Student: The target is a tellurite resistance protein from Gammaproteobacteria, with this sequence: MGNTIYSFDWVLMFLEAKTIPGLIANMQRCTKPGGYNLIVAAMDTADYPCTVGFPFAFKEGELRRYYEGWEMVKYNEDVGELHRTDANGNRIKLRFATMLARKK

The starting design is a 74-residue minibinder: SKGEEIELIVRPGTDDEDFLYDAFYQALRLLLQVPELNVKRVKLVIEGVKSKKKKRKVRRAFRRAAKKLGLKVV

This is the structural model for those sequences.
Amino acid sequence: MGNTIYSFDWVLMFLEAKTIPGLIANMQRCTKPGGYNLIVAAMDTADYPCTVGFPFAFKEGELRRYYEGWEMVKYNEDVGELHRTDANGNRIKLRFATMLARKK
Amino acid sequence: SKGEEIELIVRPGTDDEDFLYDAFYQALRLLLQVPELNVKRVKLVIEGVKSKKKKRKVRRAFRRAAKKLGLKVV
Repeated sequence: MGNTIYSFDWVLMFLEAKTIPGLIANMQRCTKPGGYNLIVAAMDTADYPCTVGFPFAFKEGELRRYYEGWEMVKYNEDVGELHRTDANGNRIKLRFATMLARKK
Repeated sequence: SKGEEIELIVRPGTDDEDFLYDAFYQALRLLLQVPELNVKRVKLVIEGVKSKKKKRKVRRAFRRAAKKLGLKVV
């Protein structure tokens, strides 16, 4: 009982890019073996450039590389939507790095 | 039953309740896709937020998402 999952959804996109590696390293260090990290964050990719101006967005494959050596329970970089709309009223589409990883 | 209590520790970067709801929904839905976790009850721990008003928004969004997915909030 008591599986603890660290989730930093949406926090990463609002932080300065230079702070991200240290934050992820701290999340990983604070997780006990068998524990999980859960991250959902916007990406900036060639096919879906991030035009929203977030201080940080993952590049293709970047989140997966941070968790090399972990058990990758779920992972995708599928297209998703923001609740924000463009000038034509269409929802803004980005890829999202979505991950549930277990520490060995 | 082996119903598990999962503690989700979050540092929200926004107080937009609709965005928070969608994010919590996706996170909890992802957890439900992992049968070995057997998620039944969820507990939210909010870090990095001083504002009671922001905390209320975050908790409200979390409860909405948990309820939608049939999860009990502890």

How does it sit?

Tutor: Its first strand pairs with the target's strand from Asn3 to Ser7 through backbone hydrogen bonds. Its first helix lies across target residues including Trp10, Leu38, His83 and Leu100, and the following loop reaches Lys74. Nothing here is measured in a lab: the structures and the effect of every swap are computed.

Student: What's the likely effect of E7D?

Tutor: Likely no real change. The binder's Glu7 pairs with the backbone of target Asn3 and Ile5 and hydrogen-bonds to Thr4. The shorter Asp trades those for a backbone bond to target Tyr6. Strand pairing runs through the main chain, which may explain the tolerance. We keep Glu7.

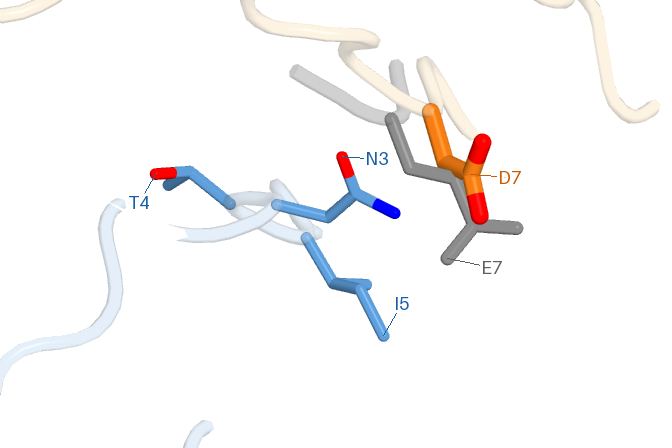
E7D beside target Asn3, Thr4 and Ile5, with the old side chain gray, the new one orange and target residues blue. In every panel, a dashed line is a polar contact in that particular model; the text follows the consensus of the predictions, so the two can differ.

Student: Does L8Y weaken or strengthen the grip?

Tutor: Neither, as predicted. The binder's Leu8 rests against target Ile5, whereas Tyr hydrogen-bonds to target Ser7 and Asp9. The polar contacts seem only to replace the hydrophobic one, so Leu8 stays.

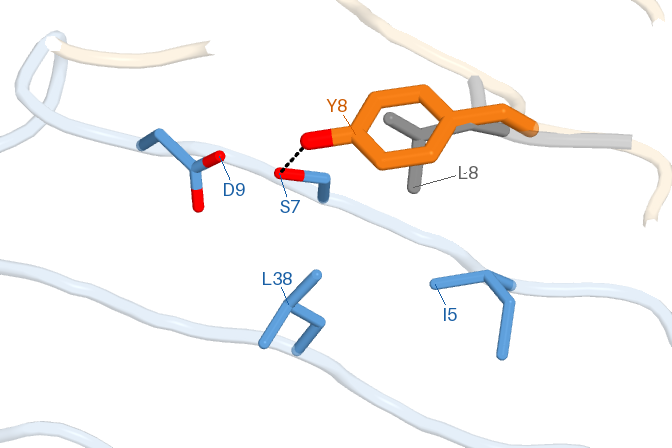
L8Y with target Ile5, Ser7, Asp9 and Leu38.

Student: Would the L30F mutant outcompete the starting design?

Tutor: Yes, plausibly it would. Leu30, on the binder's helix, meets target Lys74, Thr98 and Leu100. Phe keeps those and reaches Leu38 and Met99, so the broad ring probably covers this part of the sheet more fully. This mutant becomes the working design.

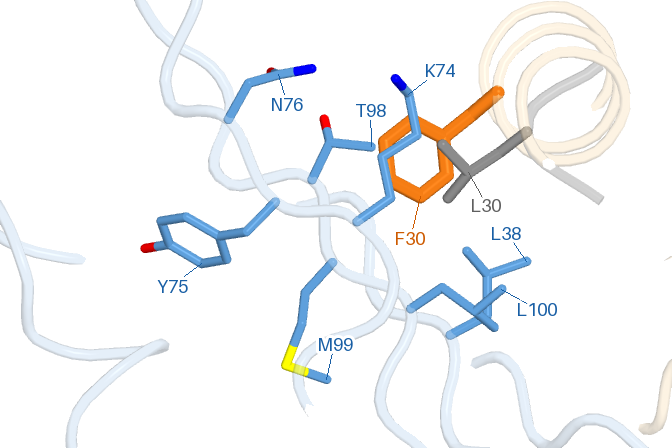
L30F among target Leu38, Lys74, Thr98, Met99 and Leu100.

Student: Up, down or flat: how does I6V affect binding?

Tutor: Flat, in the prediction. Ile6 in the binder's strand touches target Asn3 and Ile5, and Val retains only Ile5. Both branched side chains suit a strand, and the Asn3 contact appears dispensable. Ile6 remains.

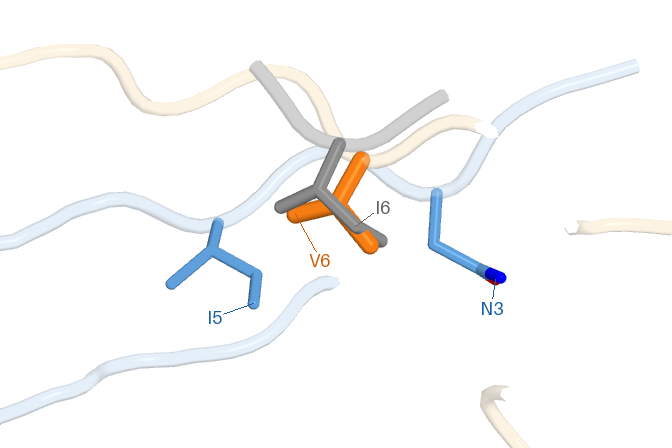
I6V next to target Asn3 and Ile5.

Student: Good or bad for binding: F24W?

Tutor: Neither is expected. The binder's Phe24 only grazes target Trp10, and Trp only grazes Asp9. The larger ring finds little to hold, so we keep Phe24.

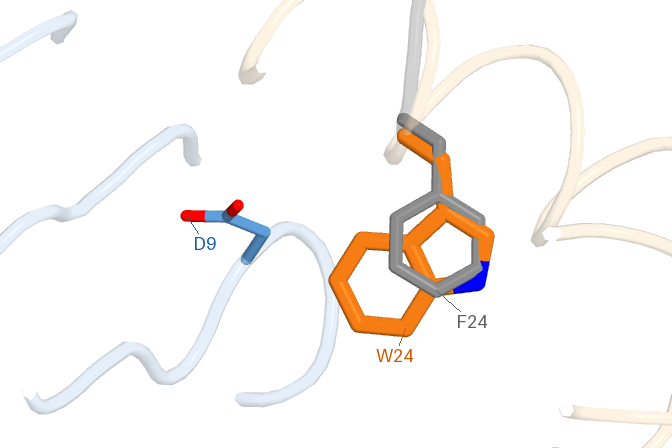
F24W near target Asp9.

Student: What is F19A likely to do?

Tutor: It likely costs binding. Phe19 on the binder's helix nestles among target Trp10, Met13, Phe14, Phe54 and Leu82. Ala reaches only Phe14, presumably leaving that hydrophobic pocket mostly empty. The hydrogen bond from binder Asp22 to target His83 goes too. Phe19 stays.

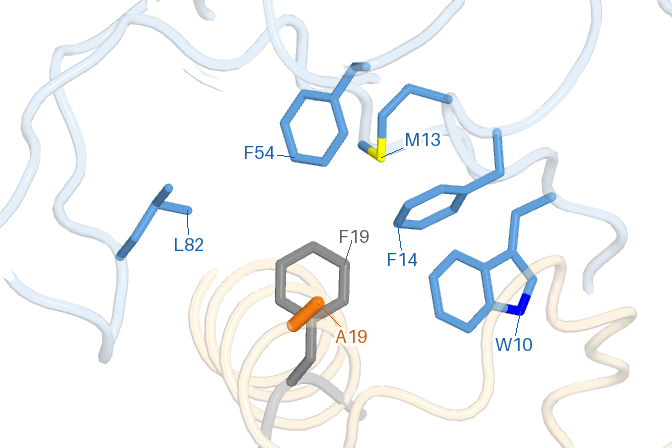
F19A with target Trp10, Met13, Phe14, Phe54 and Leu82.

Student: Does F19E tighten or loosen the hold?

Tutor: It is predicted to loosen it. Glu forms a salt bridge with target Arg84, but of the ring's partners it keeps only Phe14. As with Ala, the lost hydrophobic packing is the probable cause, and the charge pair doesn't repay it. We keep Phe19.

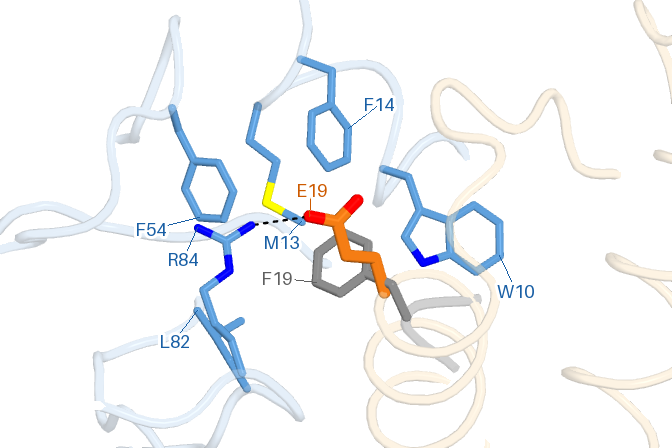
F19E with target Trp10, Met13, Phe14, Phe54, Leu82 and Arg84.

Student: Would D18N outcompete the working design?

Tutor: Plausibly not; they look evenly matched. The binder's Asp18 merely brushes target His83, and Asn makes no lasting contact. The charge seems to matter little at this margin, and Asp18 stays.

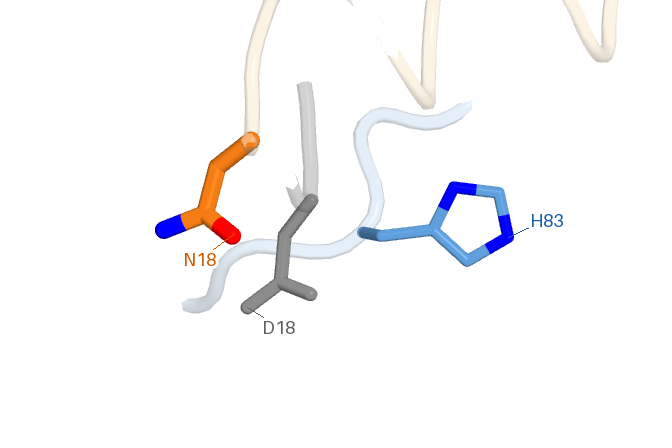
D18N near target His83.

Student: Does F30Y send binding up, down or nowhere?

Tutor: Down, by the prediction. Tyr gains a hydrogen bond to target Asn76 and still meets Lys74 and Thr98, but loses Phe's contacts with Leu38, Met99 and Leu100. Satisfying the hydroxyl may draw the ring off the hydrophobic surface. The binder keeps Phe30.

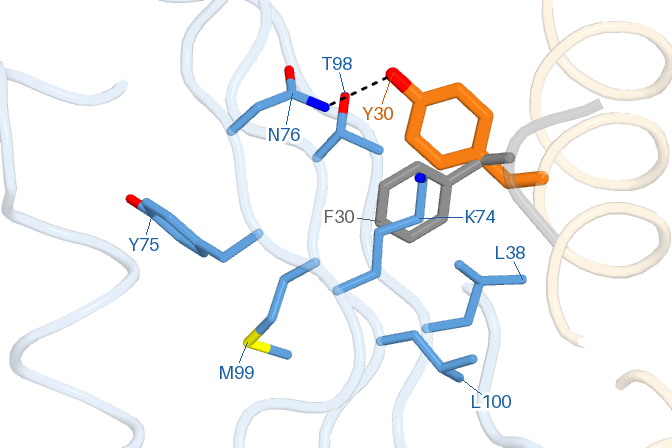
F30Y with target Leu38, Lys74, Asn76, Thr98, Met99 and Leu100.

Student: Is V34Q good or bad for binding?

Tutor: It is predicted to be very bad. Val34, in the loop after the binder's helix, sits against target Lys74 and Leu100, and Gln hardly reaches either. Binder Phe19, Gln26 and Gln33 also lose contacts. A flexible polar side chain probably fails to seat this end of the helix, so Val34 stays.

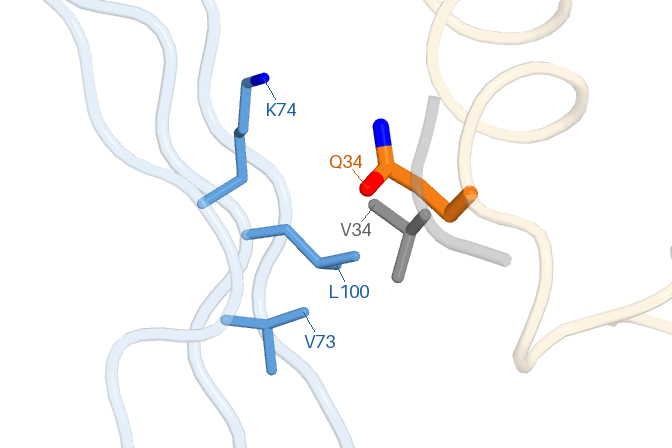
V34Q beside target Val73, Lys74 and Leu100.

Student: What's the likely effect of Q26Y?

Tutor: Likely a loss in binding. Gln26 on the binder's helix lies against target Val40. Tyr gives that up and hydrogen-bonds to the backbone of target Glu81. The rigid ring may not fit where Gln does. We keep Gln26.

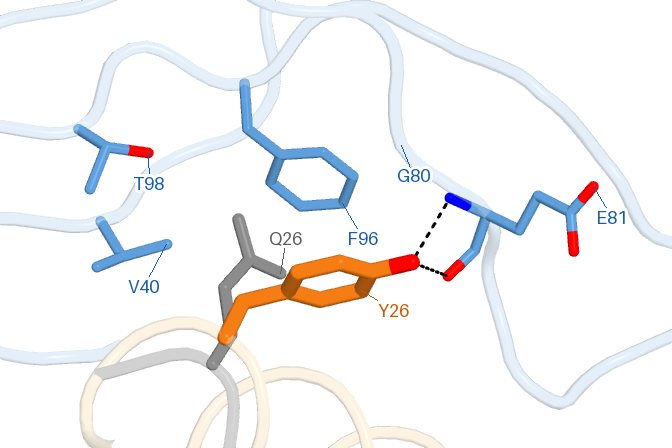
Q26Y with target Val40, Glu81, Phe96 and Thr98.

Student: Does L31F weaken or strengthen the grip?

Tutor: It weakens the predicted grip greatly. The binder's Leu31 fits among target Ile5, Leu38 and Leu100. With Phe, the binder has no reliably modelled position, so there are no new contacts to read. My inference is that the space is too tight for a ring. Leu31 stays.

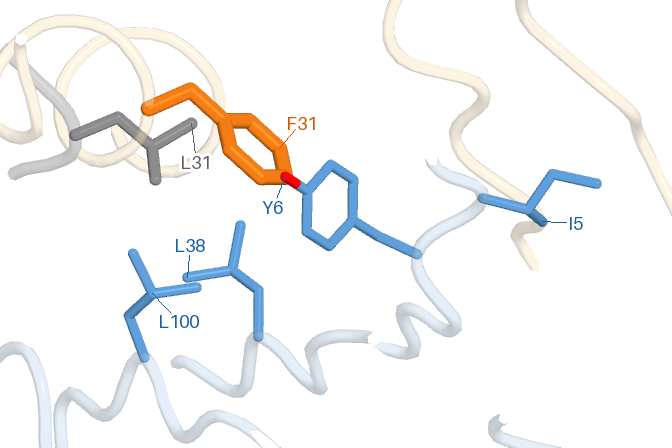
L31F with target Ile5, Tyr6, Leu38 and Leu100.

Student: Would R11M beat the working design for the target?

Tutor: Plausibly not; it looks like a tie. Arg11, in the loop after the binder's strand, leans on target Phe8, and Met does likewise. The contact seems to use the long side chain more than its charge. Arg11 remains.

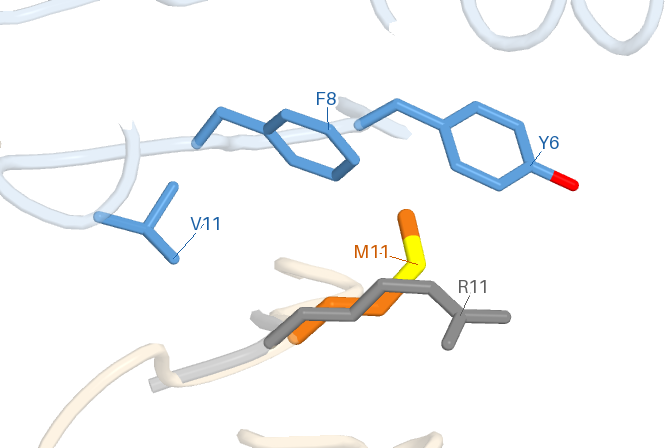
R11M near target Tyr6, Phe8 and Val11.

Student: Up, down or flat for G13A?

Tutor: Predicted binding goes up. Gly13 in that binder loop scarcely meets target Val11 and Phe14, while Ala's methyl settles against Val11. It may also stiffen the loop. The working design now carries G13A along with L30F.

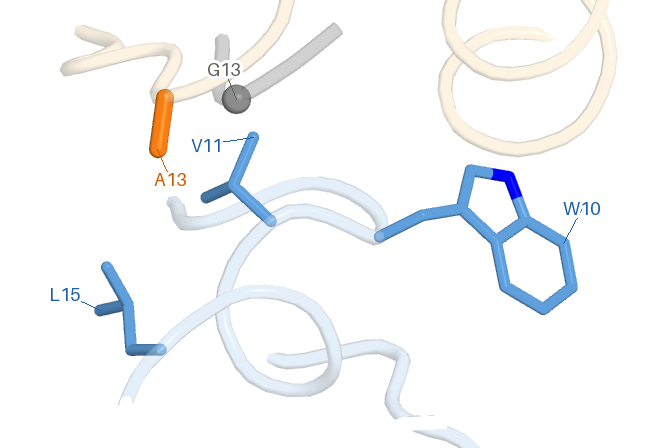
G13A with target Trp10, Val11 and Leu15.

Student: Good or bad for binding: A23M?

Tutor: Good, as computed. Ala23 on the binder's helix touches target Asp9 and Trp10. Met keeps Trp10 and extends to Val11, Met13, Val40 and Phe96, apparently filling hydrophobic space that Ala leaves open. Binder Arg11 also gains backbone hydrogen bonds with target Asp9 and Trp10. The swap joins the working design.

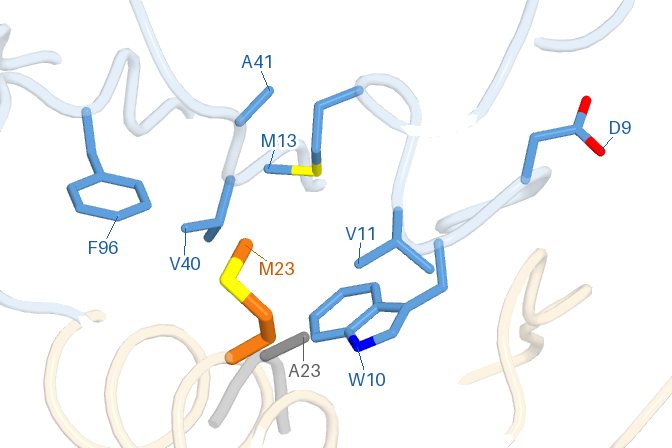
A23M among target Asp9, Trp10, Val11, Met13, Val40 and Phe96.

Student: What is L20P likely to do?

Tutor: It likely causes a large loss in binding. The binder's Leu20 only skims target Trp10 and Val11, and Pro does contact Trp10, so local packing doesn't explain it. Proline lacks the backbone NH a helix uses and may distort this one. In keeping with that, binder Arg11 loses its backbone bonds to target Asp9 and Trp10, and binder Thr14 leaves target Val11. Leu20 stays.

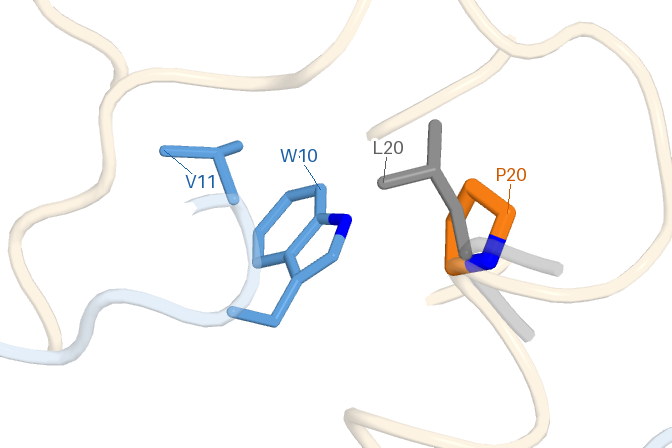
L20P beside target Trp10 and Val11.

Student: Which design comes out best overall?

Tutor: The one carrying G13A/A23M/L30F, predicted to bind far better than the start, with a confidently modelled interface: SKGEEIELIVRPATDDEDFLYDMFYQALRFLLQVPELNVKRVKLVIEGVKSKKKKRKVRRAFRRAAKKLGLKVV

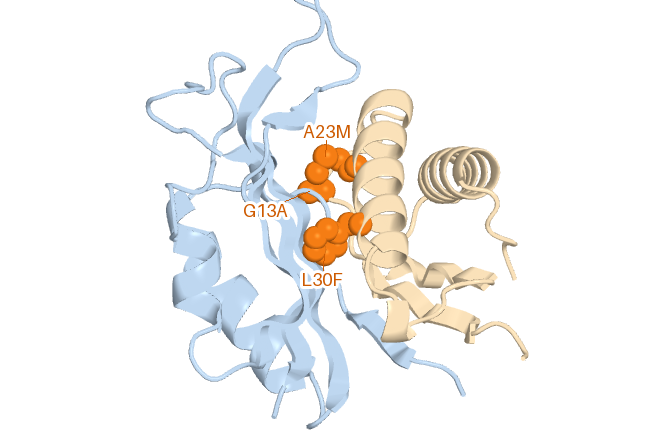
The final complex, with the target pale blue, the binder pale orange and side chains that differ from the start as orange spheres.

Student: So what does this target want from a binder?

Tutor: The predictions favor a strand paired with the target's Asn3 to Ser7 edge, beside a helix with well-fitted hydrophobic side chains. On the binder, that means Phe19 in the pocket around target Met13, Phe14 and Phe54, and Met23 reaching target Val40 and Phe96. Phe30, Leu31 and a compact Val34 gather around target Leu100. A small Ala13 suits the loop, and Gln is preferred to Tyr at 26. Binder positions 6, 7, 8, 11, 18 and 24 tolerate the swaps tried, without a predicted gain.

The predictions argue against shrinking or charging binder position 19, adding a hydroxyl at 30, a ring at 31, polar Gln at 34 and proline in the helix at 20. At 19, 26 and 30, a new salt bridge or hydrogen bond does not appear to make up for lost packing.